The target is a SUN domain-containing protein from Oomycota, possibly just one domain of it: MYTVRTIALVVSHLFTSVMERTLVMDLALDVEGAQVTSATSFDPKFPPSNVLDGYVWATCGLYPQEIIVQLATTSVISKVKTWTTNDIGENDGNLQIETQAVTREDASFVKVKVLSGYNDFITVHRISVEGKAPRK

The starting design is a 67-residue minibinder: VDDFDPDDFDFAEIPEGDDGLEERARRLQRLIRALVAMRGGPTPRRRAIYHEAMDLYVDTIRRRLRR

The predicted pose of the binder on its target:
Amino acid sequence: MYTVRTIALVVSHLFTSVMERTLVMDLALDVEGAQVTSATSFDPKFPPSNVLDGYVWATCGLYPQEIIVQLATTSVISKVKTWTTNDIGENDGNLQIETQAVTREDASFVKVKVLSGYNDFITVHRISVEGKAPRK
Amino acid sequence: VDDFDPDDFDFAEIPEGDDGLEERARRLQRLIRALVAMRGGPTPRRRAIYHEAMDLYVDTIRRRLRR
């Protein structure tokens, strides 16, 4: 015989545990409410919002190129990662992964600047922002 | 001097199977870089080739990451 009271206690413990321990997560996901608010250039077929769901942003200019991601809520940020076209001068077909640890600060916006590359343009396939959203 | 002409690129000649994804990515990247470097701006044909190459390149990268 199952009792609803037993299930409620388990749910209570799960809620308390989740509320007490904010999980590190990727805050720069479209499904989490993140948005791209600006970019310095893009091919309309490959818009900058594509970095939030793992497709591609293709630039149309020289350097520098910039993209600004607005998070759904002001959050404590710990790490930013970018996946870009390899810029070391070889056509090896691989993506270049850049990871930057950030001093834990509250932020609502993250700017990523691409300062140089081998080609006259760059493709950015993903941006991730790891951090902890505020407790409600 | 290399006479590579993006207008003559044959998409059927690049590998399609999972064993050839690295070579596929290399060839598509080369084509894309050549199209971006061309002077005189894109013709409608070259724009179409660029868009197809980019779609195939992104698909190739996604397939490599899923393996």

The target site consists mostly of loops and strands. The loops present aromatic F46, Y55 and F121 alongside G54, G93 and N94, while the strands supply W83, T85, L95, T123 and H125. All structures and outcomes here are computed, and none has been confirmed by experiment. Each candidate mutates the best design so far and is compared with it, beginning with the starting binder, which has no reliably predicted position on the target.

Problem: Is Q29→F + V36→R + Y57→H likely to make the binder stickier toward the target?

Solution: Yes, it is predicted to be stickier, and all three mutations are carried forward. The binder now adopts a definite pose. In its first helix, F29 rests against target T85, G93 and F121, while R36 lies along F121 and hydrogen-bonds to the target backbone at T59. In its second helix, H57 meets target T85. An aromatic ring and a long hydrogen-bond donor plausibly suit this surface, though no single mutation can take the credit.

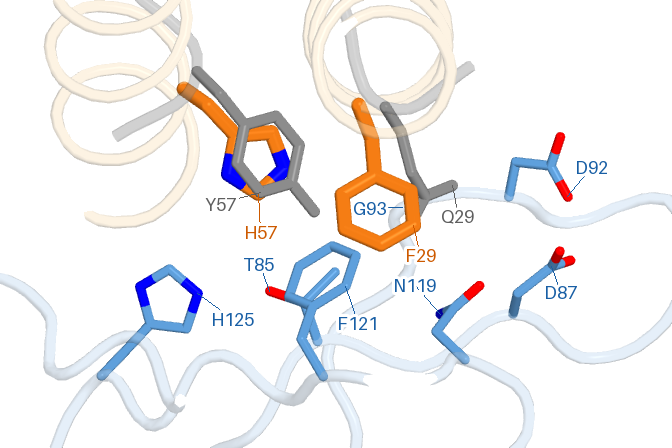
Q29→F and Y57→H near target T85, G93 and F121, with old side chains gray, new ones orange and target residues blue. In every panel, a dashed line is a polar contact in that particular model; the text follows the consensus of the predictions, so the two can differ.

Problem: Characterise the effect of A25→K + R30→N + L65→K on binding.

Solution: Unfavourable: predicted binding suffers, and the pose becomes uncertain. Binder A25 and R30, in the first helix, only graze target G93 and D92, but L65, in the second, sits against target W83 and L95. Putting a charge on that hydrophobic patch is a plausible cause.

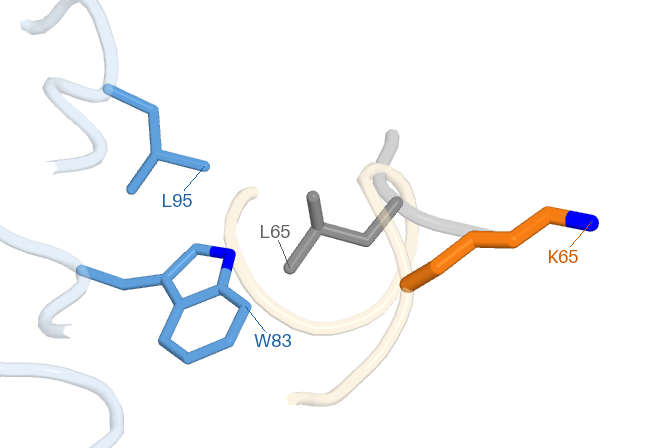
L65→K beside target W83 and L95, overlaid on the earlier pose.

Problem: What would you expect from R36→V + Y50→D + V58→N?

Solution: Expect much weaker binding, with no dependable pose. Valine cannot make the hydrogen bond from binder R36 to target T59. In the second helix, polar side chains replace Y50, which touches target F46, and V58, which touches target Y55 and V56. Any of these changes could contribute.

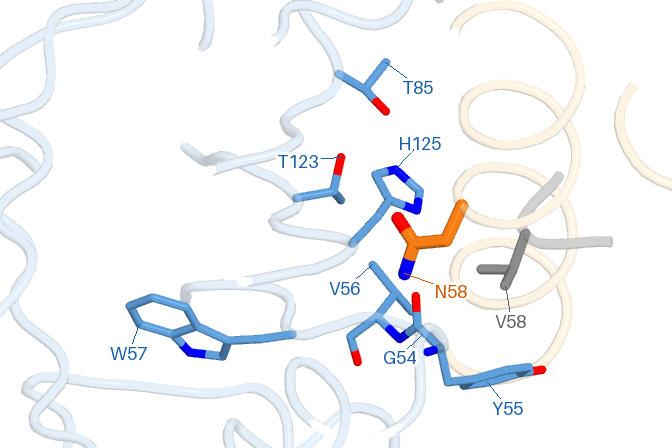
V58→N near target Y55, V56 and H125, overlaid on the earlier pose.

Problem: Does A25→V + Y50→F + V58→I improve binding, or is it a liability?

Solution: It is predicted to be a serious liability. The changes look mild, yet the binder loses its clear placement. Position 50, by target F46, sheds a hydroxyl, while positions 25 and 58 grow. There may be little spare room beside target G93 or against target Y55 and V56.

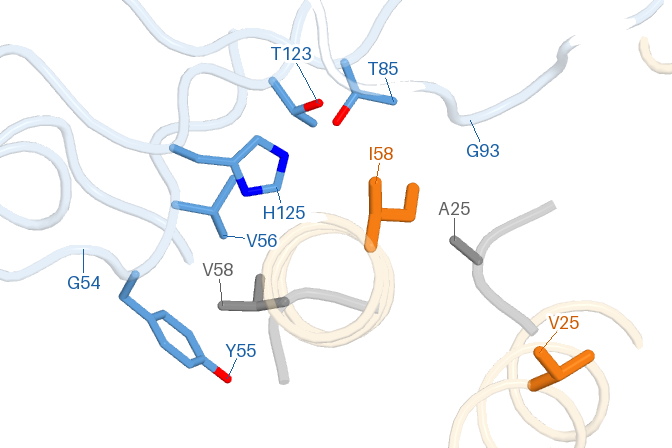
V58→I and A25→V near target Y55, V56 and G93, overlaid on the earlier pose.

Problem: Is A25→G + V58→M likely to make the binder stickier?

Solution: No, it is predicted to be far less sticky, and its pose is unresolved. Glycine may loosen the binder's first helix near target G93, and long, flexible methionine may fit target Y55 and V56 less neatly than compact valine does.

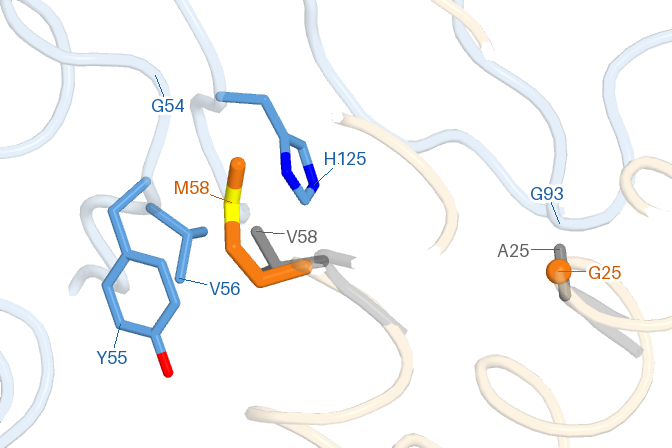
V58→M and A25→G with target Y55, V56 and G93.

Problem: Characterise the effect of D8→E + H51→Y + R62→Q.

Solution: Strongly unfavourable: modelled binding falls and no trustworthy pose remains. Binder D8 lies in a loop without lasting target contact. The second-helix changes seem likelier causes, since H51 leans on target K45 and F46, and R62 brushes target D53, G54 and Y55, where its positive charge may complement the aspartate.

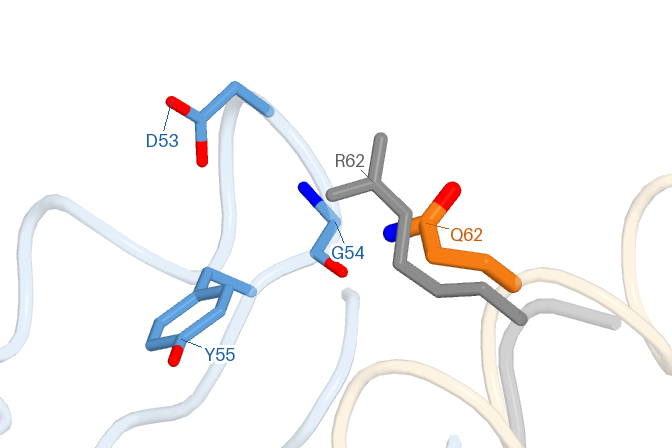
R62→Q near target D53, G54 and Y55, overlaid on the earlier pose.

Problem: What would you expect if V58→T + L65→M were applied to the binder?

Solution: Expect much stronger binding; both mutations are carried forward. Binder T58 keeps valine's contacts with target Y55 and V56 and adds H125, while M65 covers target W83 and L95 as leucine does. Elsewhere, binder E22 gains packing and a backbone hydrogen bond with target N94, binder R62 settles against target G54, and binder Y50 eases away from target F46.

Threonine retains valine's small, branched shape but adds a hydroxyl, which may suit the nearby histidine. Flexible methionine may mould better to the hydrophobic patch. Their contributions cannot be separated.

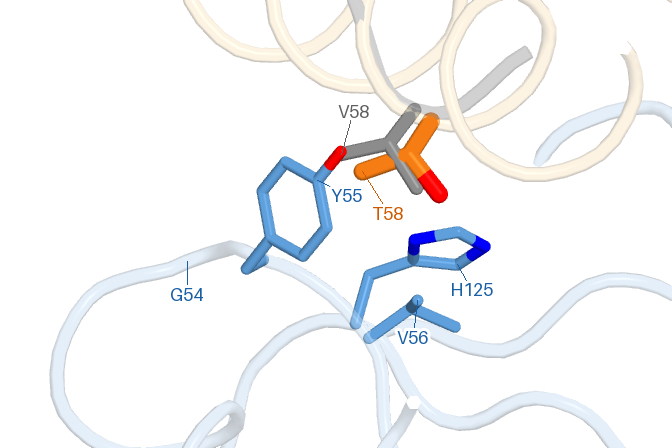
V58→T with target G54, Y55, V56 and H125.

Problem: Does E22→D + A25→P + R62→E help binding or hinder it?

Solution: It is predicted to hinder binding greatly, leaving the placement in doubt. Aspartate shortens the binder side chain that lies against target N94, and proline may distort the first helix near target G93. Binder R62 hydrogen-bonds to the backbone of target G54; glutamate cannot donate such a bond and may also be repelled by target D53.

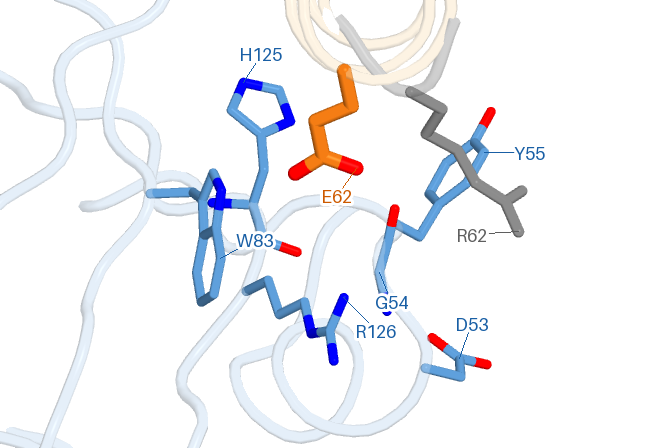
R62→E near target D53, G54 and Y55, overlaid on the earlier pose.

Problem: Is H51→F + M54→V likely to give a stickier binder?

Solution: No, the computed binding is far weaker, without a settled pose. Binder H51 contacts target K45 and F46, and M54, a helical turn away, spans target F46 and V56. Valine may be too short to bridge them, and phenylalanine lacks histidine's polar nitrogens.

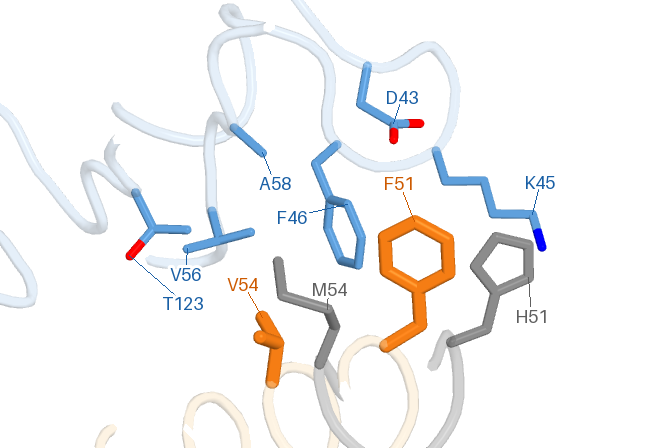
M54→V and H51→F with target K45, F46 and V56.

Problem: Characterise the effect of H51→K + D55→V on binding.

Solution: Very unfavourable: predicted binding drops and the binder cannot be placed reliably. Lysine replaces the ring against target K45 and F46, possibly setting like charges together. Valine removes the hydrogen bond between binder D55, in the second helix, and target Y55.

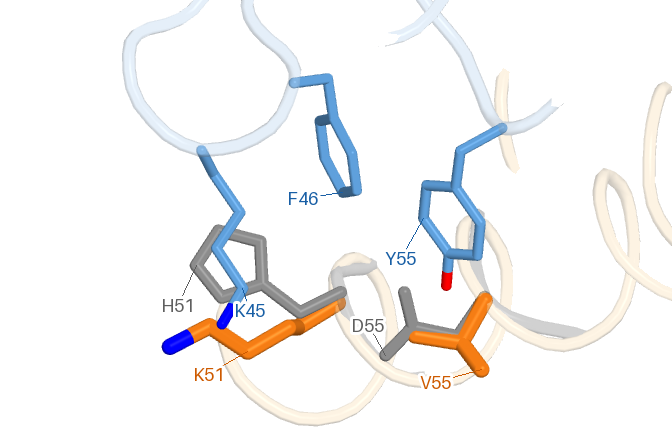
H51→K and D55→V near target K45, F46 and Y55, overlaid on the earlier pose.

Problem: What would you expect from A25→E + I32→D + Y50→F?

Solution: Expect far weaker binding and no clear pose. Binder A25 only skims target G93 and N94, as Y50 does target D43 and F46. Binder I32, in the first helix, presses on target F121, so exchanging it for a charged aspartate probably removes useful hydrophobic contact.

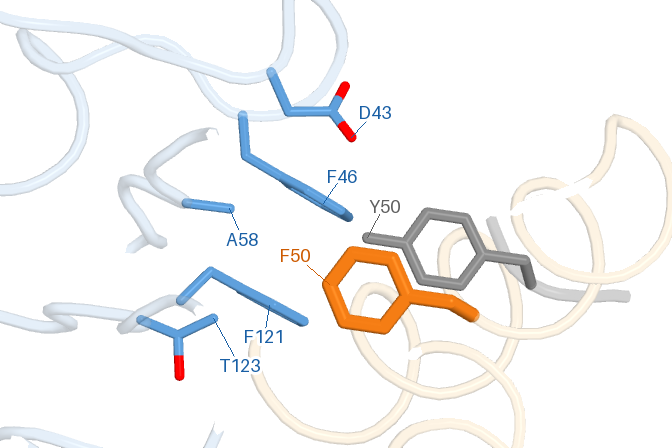
Y50→F with target D43, F46 and F121.

Problem: Does R26→F + H57→T + R62→M improve binding, or is it a liability?

Solution: It is a major liability in the prediction, and the pose becomes unreliable. Each original binder residue hydrogen-bonds to the target backbone: R26, in the first helix, at E90, H57 at G93 and R62 at G54. Phenylalanine and methionine side chains cannot donate these bonds, and threonine may fall short of both target G93 and T85, which H57 also touches.

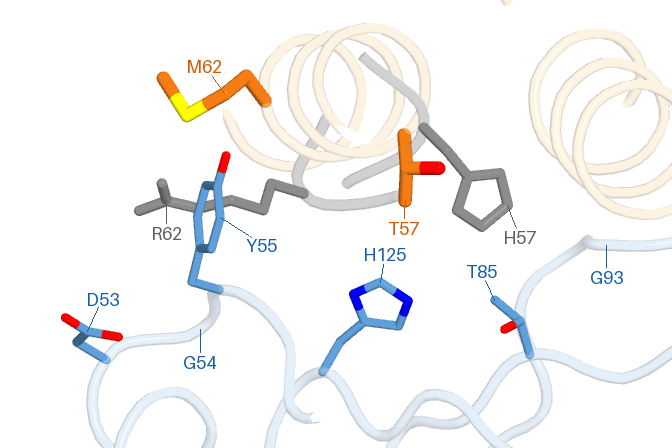
R62→M and H57→T near target G54, T85 and G93, overlaid on the earlier pose.

Problem: Is V1→N + D8→A + I14→L likely to make the binder stickier?

Solution: Yes, it is predicted to be stickier, and all three mutations are carried forward. These binder loop positions make no persistent contact with the target before or after, so the contacts do not explain the gain.

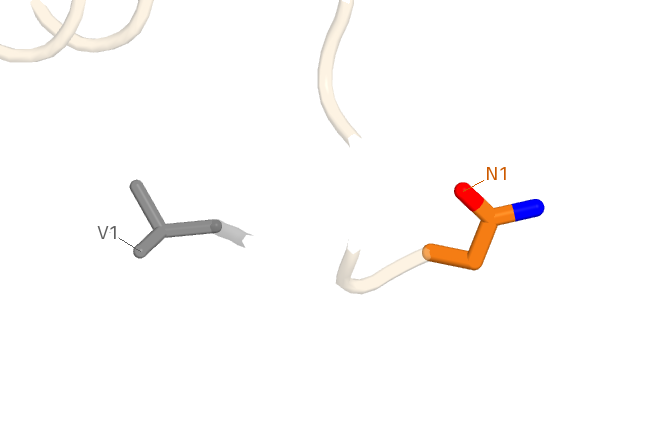
V1→N, with the old binder overlaid on the new pose and no target residue near enough to draw.

Problem: Characterise the effect of H51→Y + D59→E + R62→Q.

Solution: Unfavourable: predicted binding suffers, although the pose survives. Binder Y51 still meets target K45 and F46, and position 59, in the second helix, has no regular target contact either way. Binder Q62 keeps the hydrogen bond to target G54 but loses arginine's packing there. Binder M65 gains contact with target R126, while M54 loses target T123. The lost packing or the lost charge may account for the decline.

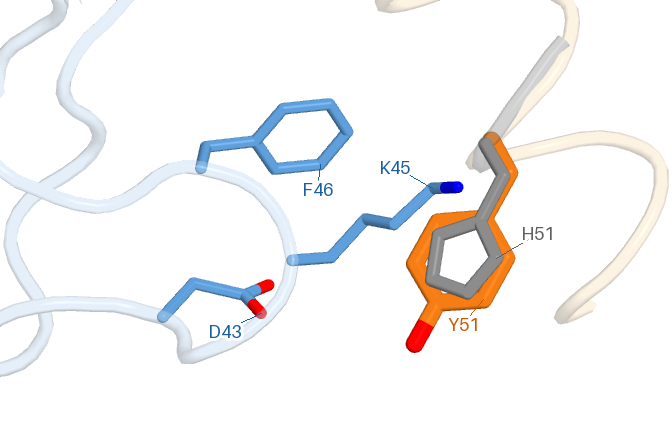
H51→Y with target D43, K45 and F46.

Problem: What would you expect if I32→A + R47→K + R62→L were applied?

Solution: Expect much weaker binding, with the binder's position undetermined. Binder R47, in the second helix, has no consistent target partner. The likelier costs are alanine's reduced reach toward target F121 and leucine's inability to replace the hydrogen bond to target G54.

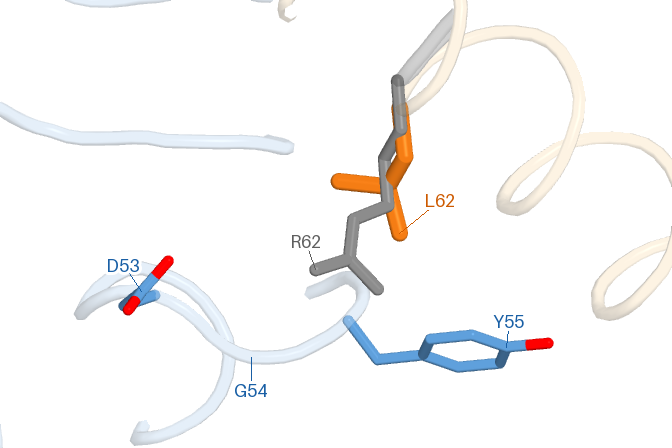
R62→L with target D53, G54 and Y55.

Problem: Is F29→Y + R30→Q + R62→H an improvement or a liability?

Solution: It is predicted to be a large liability, and no convincing pose emerges. Binder F29 nestles among target T85, D87, G93 and F121, where an added hydroxyl may not fit. Histidine may not reach target G54 as arginine does. Binder R30 has no stable contact to lose in the best design so far.

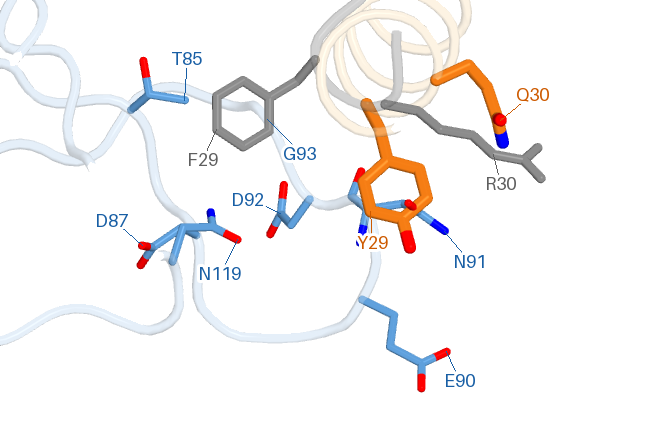
F29→Y and R30→Q near target T85, D87 and G93, overlaid on the earlier pose.

Problem: Is A25→R + R36→K + R64→L likely to make the binder stickier?

Solution: No, it is modelled as far less sticky, with an uncertain pose. Arginine may crowd target G93 and N94, which binder A25 just reaches. Lysine keeps the charge of binder R36 but lacks the flat guanidinium group that may suit target T59 and F121. Leucine removes the hydrogen bond from binder R64, in the second helix, to target N94.

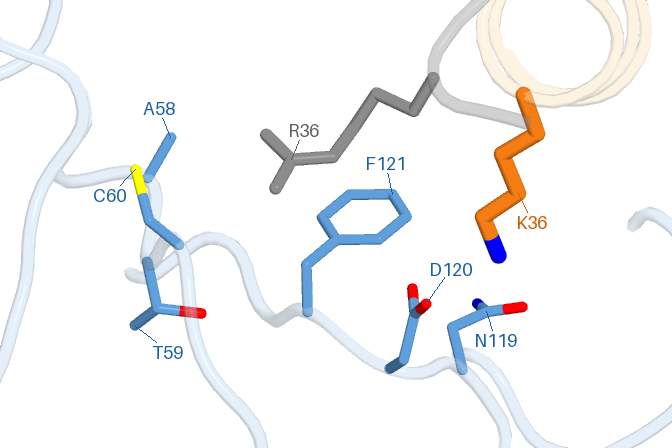
R36→K near target T59, C60 and F121, overlaid on the earlier pose.

Problem: Characterise the effect of R30→E + R33→L + R64→L on binding.

Solution: Strongly unfavourable: computed binding declines and the pose is no longer well defined. Binder R30 has no fixed partner, but R33, in the first helix, lies across target N119 and F121, and R64 bonds to target N94. Disturbing these contacts, or removing so much positive charge near an acidic target loop, could be responsible.

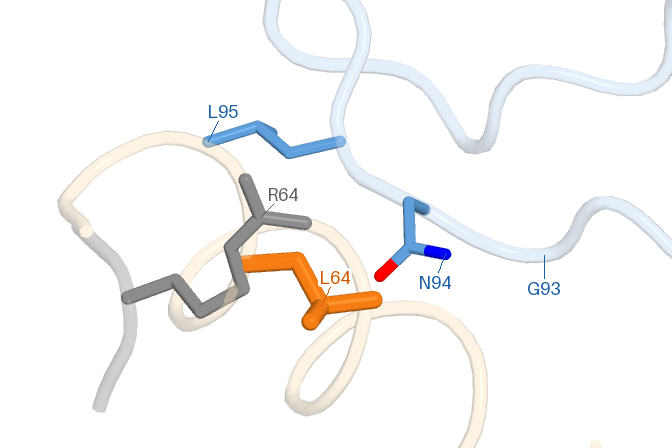
R64→L near target G93, N94 and L95, overlaid on the earlier pose.

The best design overall carries V1→N + D8→A + I14→L + Q29→F + V36→R + Y57→H + V58→T + L65→M. It is predicted to bind far better than the start, with a confidently modelled interface. Its sequence is: NDDFDPDAFDFAELPEGDDGLEERARRLFRLIRALRAMRGGPTPRRRAIYHEAMDLHTDTIRRRMRR

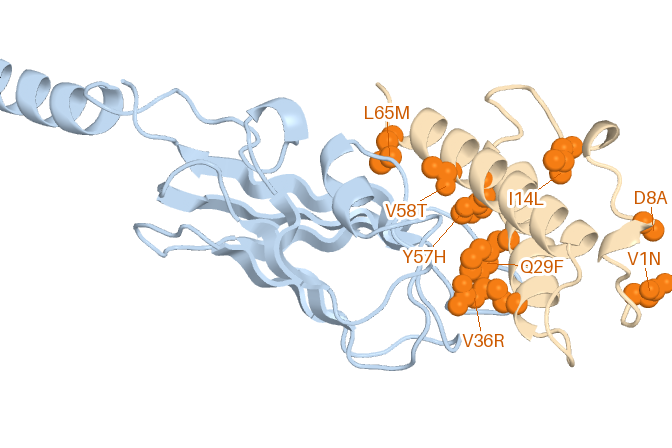
The final complex, with the target pale blue, the binder pale orange and side chains that differ from the start as orange spheres.

The predictions favour a binder that engages this target with two helices, although the preferences at individual positions are inferred from grouped mutations. On the first helix, they favour surrounding target F121 with an aromatic F29, a hydrophobic I32 and the long arginines R33 and R36, with R36 also bonding to the target backbone. Binder E22 adds contact with target N94.

On the second helix, they favour histidine at 51 and methionine at 54 against target F46, a small, branched threonine at 58 against target Y55, V56 and H125, and hydrophobic I61 and M65 around target L95, with M65 extending to W83. Polar binder residues secure this packing through hydrogen bonds: D55 to target Y55, H57 to target G93, R62 to target G54 and R64 to target N94.

The predictions argue against replacing binder A25, H51 or R62, shrinking I32 or M54, enlarging position 58, placing charge at 32 or 65, or trading hydrogen-bonding side chains for purely hydrophobic ones.